Designing an antibody against a bacterial TusA family sulfurtransferase

Our target is a bacterial sulfurtransferase of the TusA family: MSELPDAHVEWDAGRLGCGEVLVMLRSRMRRLAGGQVLKVTVRDLGAPEEMPAWCRMTRRRLLRADHPDYWIEQRQEP

We start from this antibody Fv, with heavy (H:) and light (L:) chains each numbered sequentially: VH: EVQLVESGGGLVQPGGSLRLSCAASGFTISDGVIHWVRQAPGKGLEWVASILPDDGITYYADSVKGRFTISADTSKNTAYLQMNSLRAEDTAVYYCARGGLGRGLGAFDYWGQGTLVTVSS VL: DIQMTQSPSSLSASVGDRVTITCRASQSISNFLAWYQQKPGKAPKLLIYSASSLQSGVPSRFSGSRSGTDFTLTISSLQPEDFATYYCQQDYSVESYTFGQGTKVEIK

Structure prediction before any mutation:
Amino acid sequence: MSELPDAHVEWDAGRLGCGEVLVMLRSRMRRLAGGQVLKVTVRDLGAPEEMPAWCRMTRRRLLRADHPDYWIEQRQEP
Amino acid sequence: EVQLVESGGGLVQPGGSLRLSCAASGFTISDGVIHWVRQAPGKGLEWVASILPDDGITYYADSVKGRFTISADTSKNTAYLQMNSLRAEDTAVYYCARGGLGRGLGAFDYWGQGTLVTVSS
Amino acid sequence: DIQMTQSPSSLSASVGDRVTITCRASQSISNFLAWYQQKPGKAPKLLIYSASSLQSGVPSRFSGSRSGTDFTLTISSLQPEDFATYYCQQDYSVESYTFGQGTKVEIK
């Protein structure tokens, strides 16, 4: 059973590479209020390393990483 | 062409202040990360500060926390480094550099020419 | 902080030589390692990112590799324009990017 809340928005990035996905991810996360969760599917084999790094740099919490699926919580206010 | 141009360096006394500018062209700074890296004469590279302008997120090296402030004006596509309470050990060439949020997240793929800051009595 | 220990600090080599520079991280940094070239009076130039990925526009004689916490920059056949100082940099920690101390490559 999932121990995480359901995602508020889901995005299947299809066959996009990590570089392209990460650029788009900023725009998609901008639409979420603090605390809301995006589930994104990233199939690029670089994603297991790059998705957590992106979350650390942008101070978004990575709630669950289960490649190819990633659950990212939008940053609360600074 | 991606370009970064630093300005604002000069000679300043200890305890003084100086504001550096990093004017970007060929890309939009709100899409990426801007870093400041300094190099003391004859020494290696030292990261100083980073800003993610779209997010308003900033990071600072311990050596400059509380004294330096990185900021950005996205309407001018320019980042700034406000340096206060300057010390002799802050003497260096200051580079601004671009980092991406994609592959090579913290790798600095474009650098400016640098601007010299000299802190001397 | 993550320490990056670079070796050698300097070396002399002839055009055509194979040159190897190493960088060791004080902890695991996965593949978050970049290599830069810096010529006197110039800004650094990115050569390698993600340990082994060649930056666009960089000659194929440059390559990078990783074995655990040990990282290697190799120049397969040294050219006159390759005489410079080389730095490694970890980008695993966003709060404390750390560079190695540099390796100066000089003509024999």

Every structure and binding outcome here is a computer prediction, not a measurement.

We begin with H:L105->K + L:F32->L, which is predicted to impair binding. Both positions touch the target, whose residues carry no prefix: H:L105 rests on A53, and L:F32 on E49 and A53. The variant cannot be placed reliably. Adding a charge and removing an aromatic ring may each spoil the packing, and we keep the starting design.

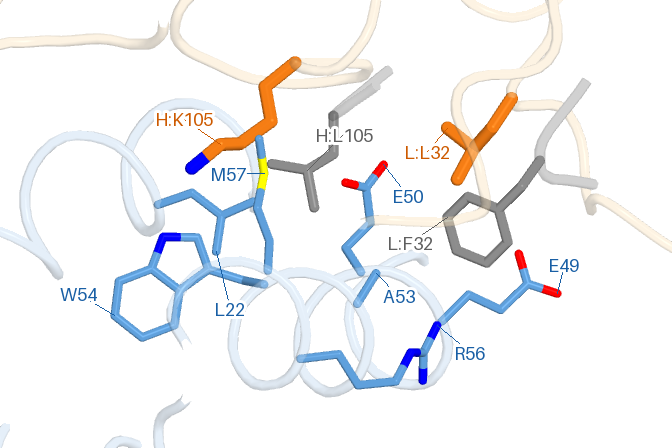
H:L105->K + L:F32->L near target E49, A53 and M57, with old side chains gray, new ones orange and target residues blue. Dashes in these pictures mark polar contacts in a single prediction; some don't hold up in repeat predictions, and the text doesn't count them.

Round two tries H:I34->M, and predicted affinity is essentially unchanged. Neither side chain in this CDR-H1 position holds a lasting contact with the target, which probably explains the indifference. Isoleucine stays.

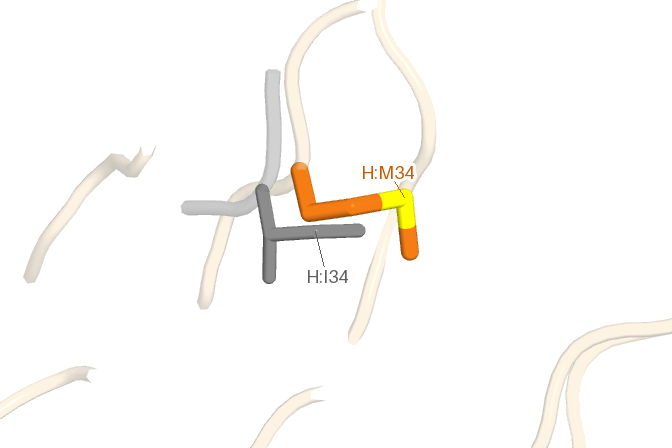
H:I34->M, with no target residue close enough to draw.

Next comes H:L52->D, a poorer predicted binder. This CDR-H2 leucine lies against target M57 and T58, and with aspartate the docking becomes uncertain. A short, charged side chain is presumably a poor substitute for that nonpolar packing, so we keep leucine.

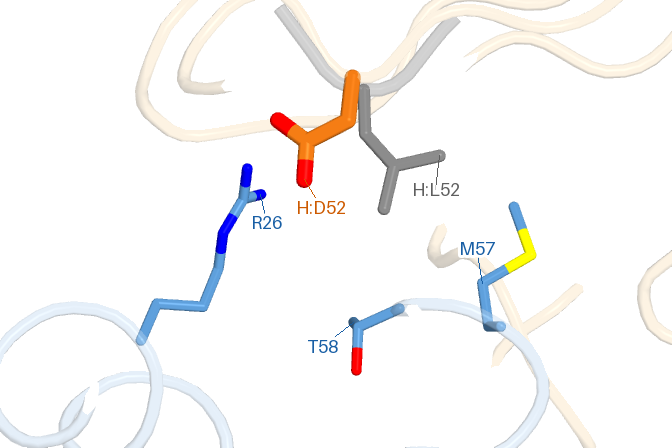
H:L52->D near target R26, M57 and T58, with the variant laid onto the earlier pose.

With H:D55->E + H:L105->M + L:N31->S in round four, predicted affinity is higher. Glutamate retains the aspartate's salt bridges to R26 and R60 and its backbone hydrogen bond to R75. In CDR-H3, methionine leans on M57 where leucine met A53. The serine only grazes E49, to which the asparagine was hydrogen bonded. Flexible methionine may fit the surface better, but we cannot divide the credit. All three go forward in the best design so far.

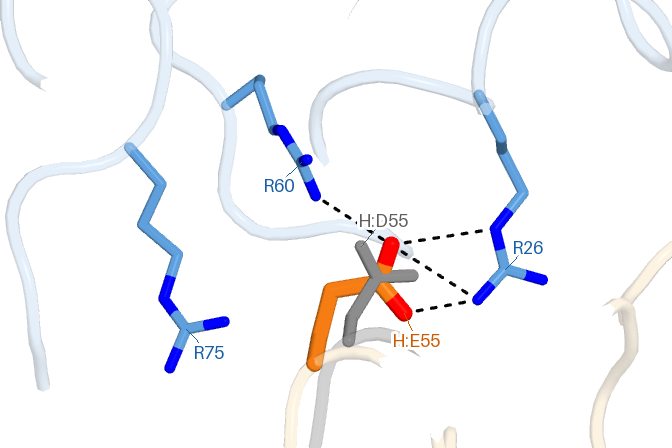
H:D55->E with target R26, R60 and R75.

On that design, H:L52->F + H:M105->I is predicted to bind much worse. Both original residues touch M57, and the variant has no dependable binding position. The replacements are still hydrophobic, so shape may be the issue: one is bulkier, the other branches near the backbone. Neither is kept.

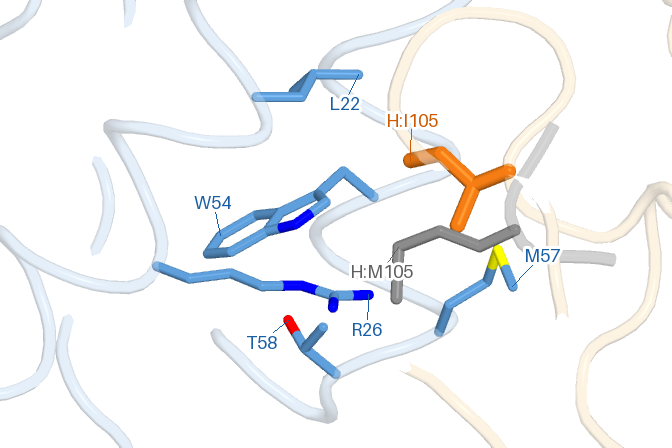
H:M105->I near target W54, M57 and T58.

Round six makes one substitution in CDR-L3, L:V94->P, and it is predicted to improve binding. Proline sits against M57, as valine did. Nearby, L:Y92 gains packing and a backbone hydrogen bond with R56. H:S30 also gains a backbone hydrogen bond to R26, while L:S30 loses its hydrogen bond to E49. Proline restricts the backbone and may hold this loop in a useful shape. It joins the best design so far.

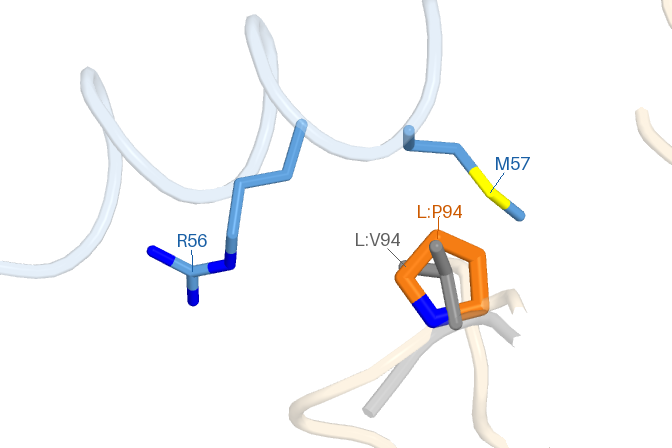
L:V94->P beside target R56 and M57.

Now we try H:L52->P, and predicted affinity is far lower. Where leucine covered M57 and T58, we have no trustworthy arrangement to inspect. Proline probably lacks the reach and may distort CDR-H2. Leucine stays.

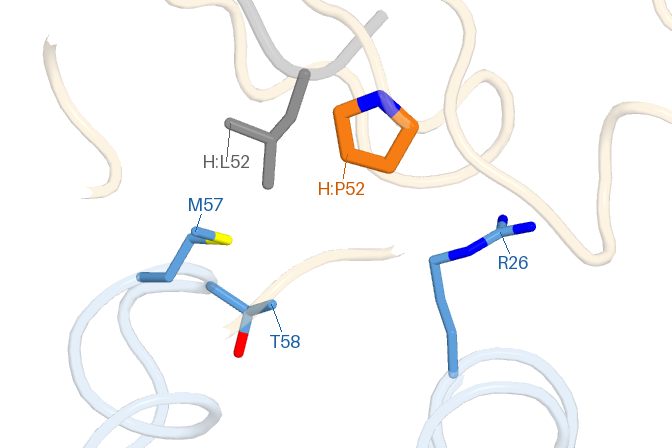
H:L52->P near target R26, M57 and T58.

In round eight, H:G102->S + H:M105->L + L:S30->Y gives a poorer predicted binder. The serine settles against G19, where glycine only skimmed G19, L22 and V23. Methionine, by now resting on both W54 and M57, gives way to a leucine that scarcely reaches M57. The tyrosine merely brushes E49, like the serine before it. Lost packing at H:105 is a plausible cause, though not isolated, and we drop the set.

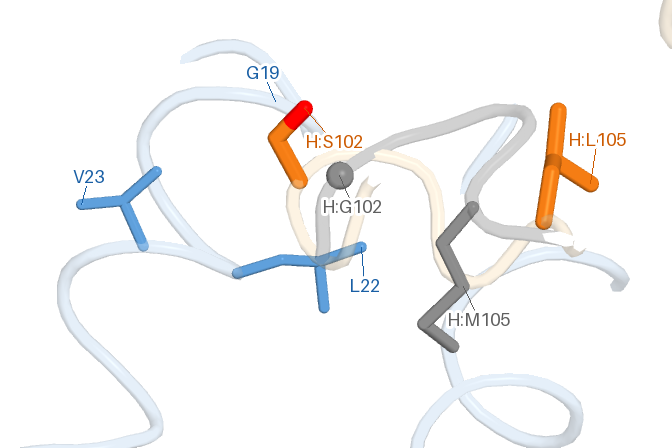
H:M105->L + H:G102->S with target G19, L22 and V23, the old binder laid onto the new pose.

Round nine, H:D54->N + H:Y59->W + H:R103->K, is predicted to impair binding severely. H:D54 forms salt bridges with R26 and R30, and H:R103 with E50. H:Y59 lies along R59 and hydrogen bonds to it and to the backbone of R56 and M57. The new complex is too uncertain to read. These swaps look conservative, yet they remove a charge, a hydroxyl and a guanidinium group, any of which could matter. We keep none.

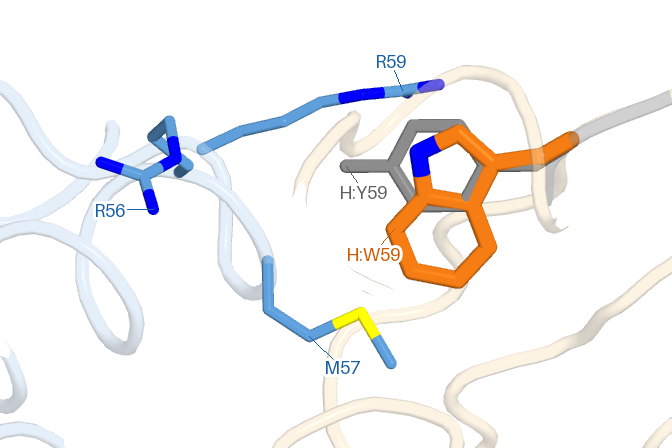
H:Y59->W near target R56, M57 and R59, with the variant laid onto the earlier pose.

For H:D31->M + H:Y59->L, predicted affinity is much lower. H:D31 makes a backbone hydrogen bond to R26, and H:Y59 has the contacts we just saw. No convincing docking emerges. Leucine cannot supply the tyrosine's side-chain hydrogen bonds, and methionine removes a negative charge near an arginine, so either could be responsible. Both are discarded.

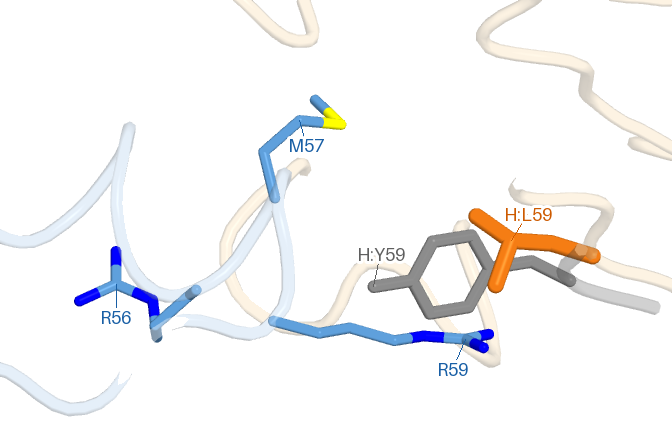
H:Y59->L near target R56, M57 and R59.

Round eleven pairs H:L52->N + H:I57->P, and the result is predicted to bind far worse. Together, the original side chains cover M57, T58, R59 and R75. The variant's placement is unresolved, but a polar amide and a short, rigid ring seem unlikely to replace that packing. We leave both behind.

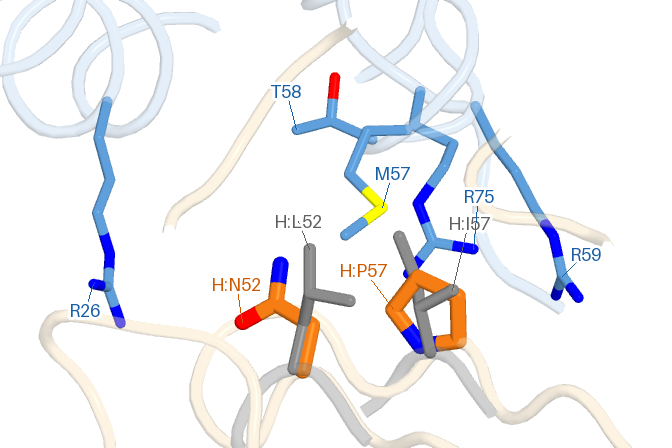
H:I57->P + H:L52->N near target M57, T58, R59 and R75, with the variant laid onto the earlier pose.

Staying in CDR-H2, H:D54->E + H:I57->W is a much poorer predicted binder. The aspartate pairs with R26 and R30, and the isoleucine fits against T58, R59 and R75. We get no reliable picture of their replacements. Since the charge is preserved, extra length or bulk may be the trouble. The best design so far stands.

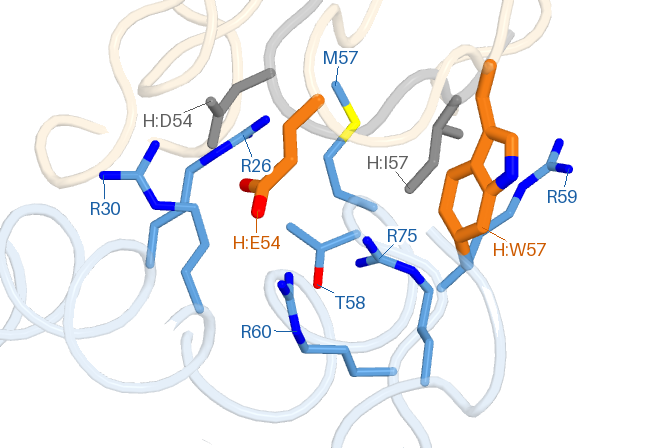
H:I57->W + H:D54->E near target R26, R30, T58, R59 and R75.

In round thirteen, H:R103->S + H:M105->P leaves predicted affinity far lower. Arginine lay against G19 and E50 and formed a salt bridge with E50, while serine keeps no lasting contact. Proline meets A53 instead of W54 and M57. L:S30 recovers its hydrogen bond to E49, but that apparently cannot offset what CDR-H3 gives up. We keep neither.

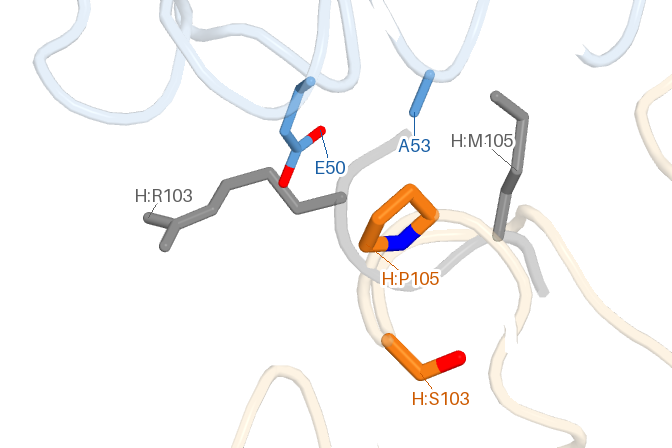
H:M105->P + H:R103->S with target E50 and A53, the old binder laid onto the new pose.

Then H:G102->S + L:D91->G is predicted to improve binding greatly. Serine only brushes G19, L22 and V23, as glycine did, and now E50 too. L:91 has no persistent target contact before or after. Elsewhere, H:D31 gains a salt bridge to R26, H:L101 meets M57 and H:M105 meets E50. Meanwhile H:V33 leaves M57, H:Y59 loses its hydrogen bond to R59, and H:R103 loses its salt bridge to E50.

The direct contacts do not explain so large a gain; perhaps the loops settle differently. The serine also appeared in round eight's poorer predicted binder, and neither substitution is tested alone. Both enter the best design so far.

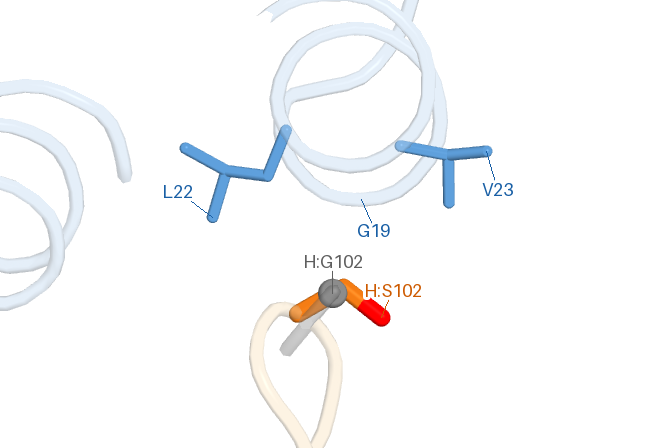
H:G102->S beside target G19, L22 and V23.

Round fifteen tries L:P94->R, which is predicted to bind much worse. Proline nestles against R56 and M57. Arginine still touches M57 but brings its positive charge close to R56, while L:Y92 loses its backbone hydrogen bond to R56 and H:L101 leaves M57. Charge repulsion and a looser loop are likely reasons. Proline stays.

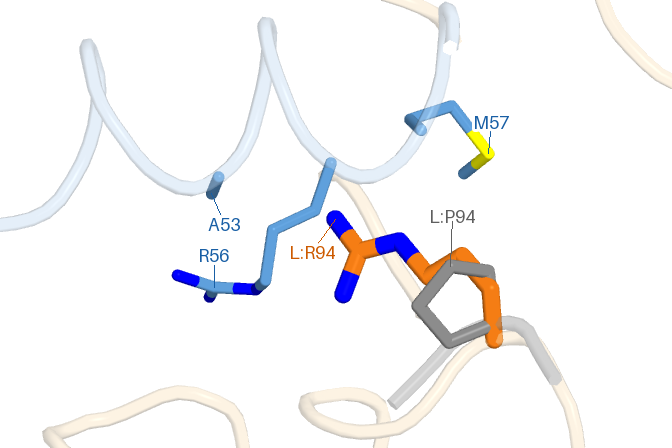
L:P94->R near target A53, R56 and M57.

The best design overall is therefore the one from round fourteen, carrying H:D55->E + H:G102->S + H:L105->M + L:N31->S + L:D91->G + L:V94->P. It is a far better predicted binder than the start, with a confidently modelled interface.

Here is its sequence: VH: EVQLVESGGGLVQPGGSLRLSCAASGFTISDGVIHWVRQAPGKGLEWVASILPDEGITYYADSVKGRFTISADTSKNTAYLQMNSLRAEDTAVYYCARGGLSRGMGAFDYWGQGTLVTVSS VL: DIQMTQSPSSLSASVGDRVTITCRASQSISSFLAWYQQKPGKAPKLLIYSASSLQSGVPSRFSGSRSGTDFTLTISSLQPEDFATYYCQQGYSPESYTFGQGTKVEIK

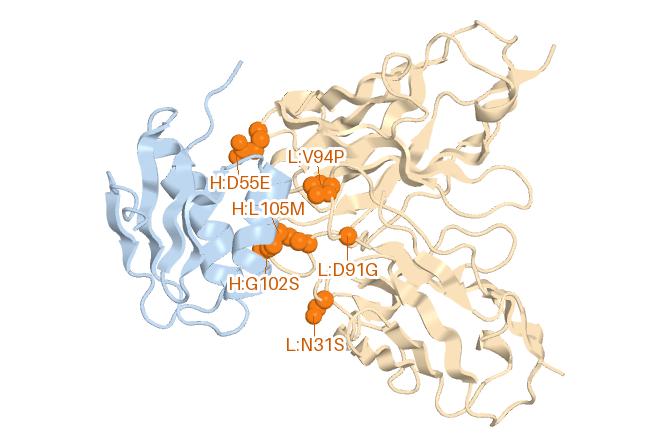
The final complex, with the target pale blue, the binder pale orange and side chains that differ from the start as orange spheres.

So what does this target want? The predictions favor well-fitted nonpolar side chains around its M57: leucine at H:52 and H:101, methionine at H:105 against E50, A53 and W54, and proline at L:94. Beside these, H:I57 and H:Y59 cover the stretch around R59, with the tyrosine hydrogen bonding to the target's backbone, and L:Y92 holds R56.

They also favor acids facing the target's arginines: H:D31 at R26, H:D54 at R26 and R30, and H:E55 at R60 and R75. Target E49 is met by hydrogen bonds from L:S31, the ring of L:F32 and a salt bridge from framework L:R66. Serine at H:102 and glycine at L:91 are best kept as a pair.

The clearest things to avoid, by these predictions, are aspartate or proline at H:52 and arginine at L:94, next to target R56. Replacing H:D54, H:I57, H:Y59, H:R103 or H:M105 also looks risky, although that evidence comes only from combined substitutions.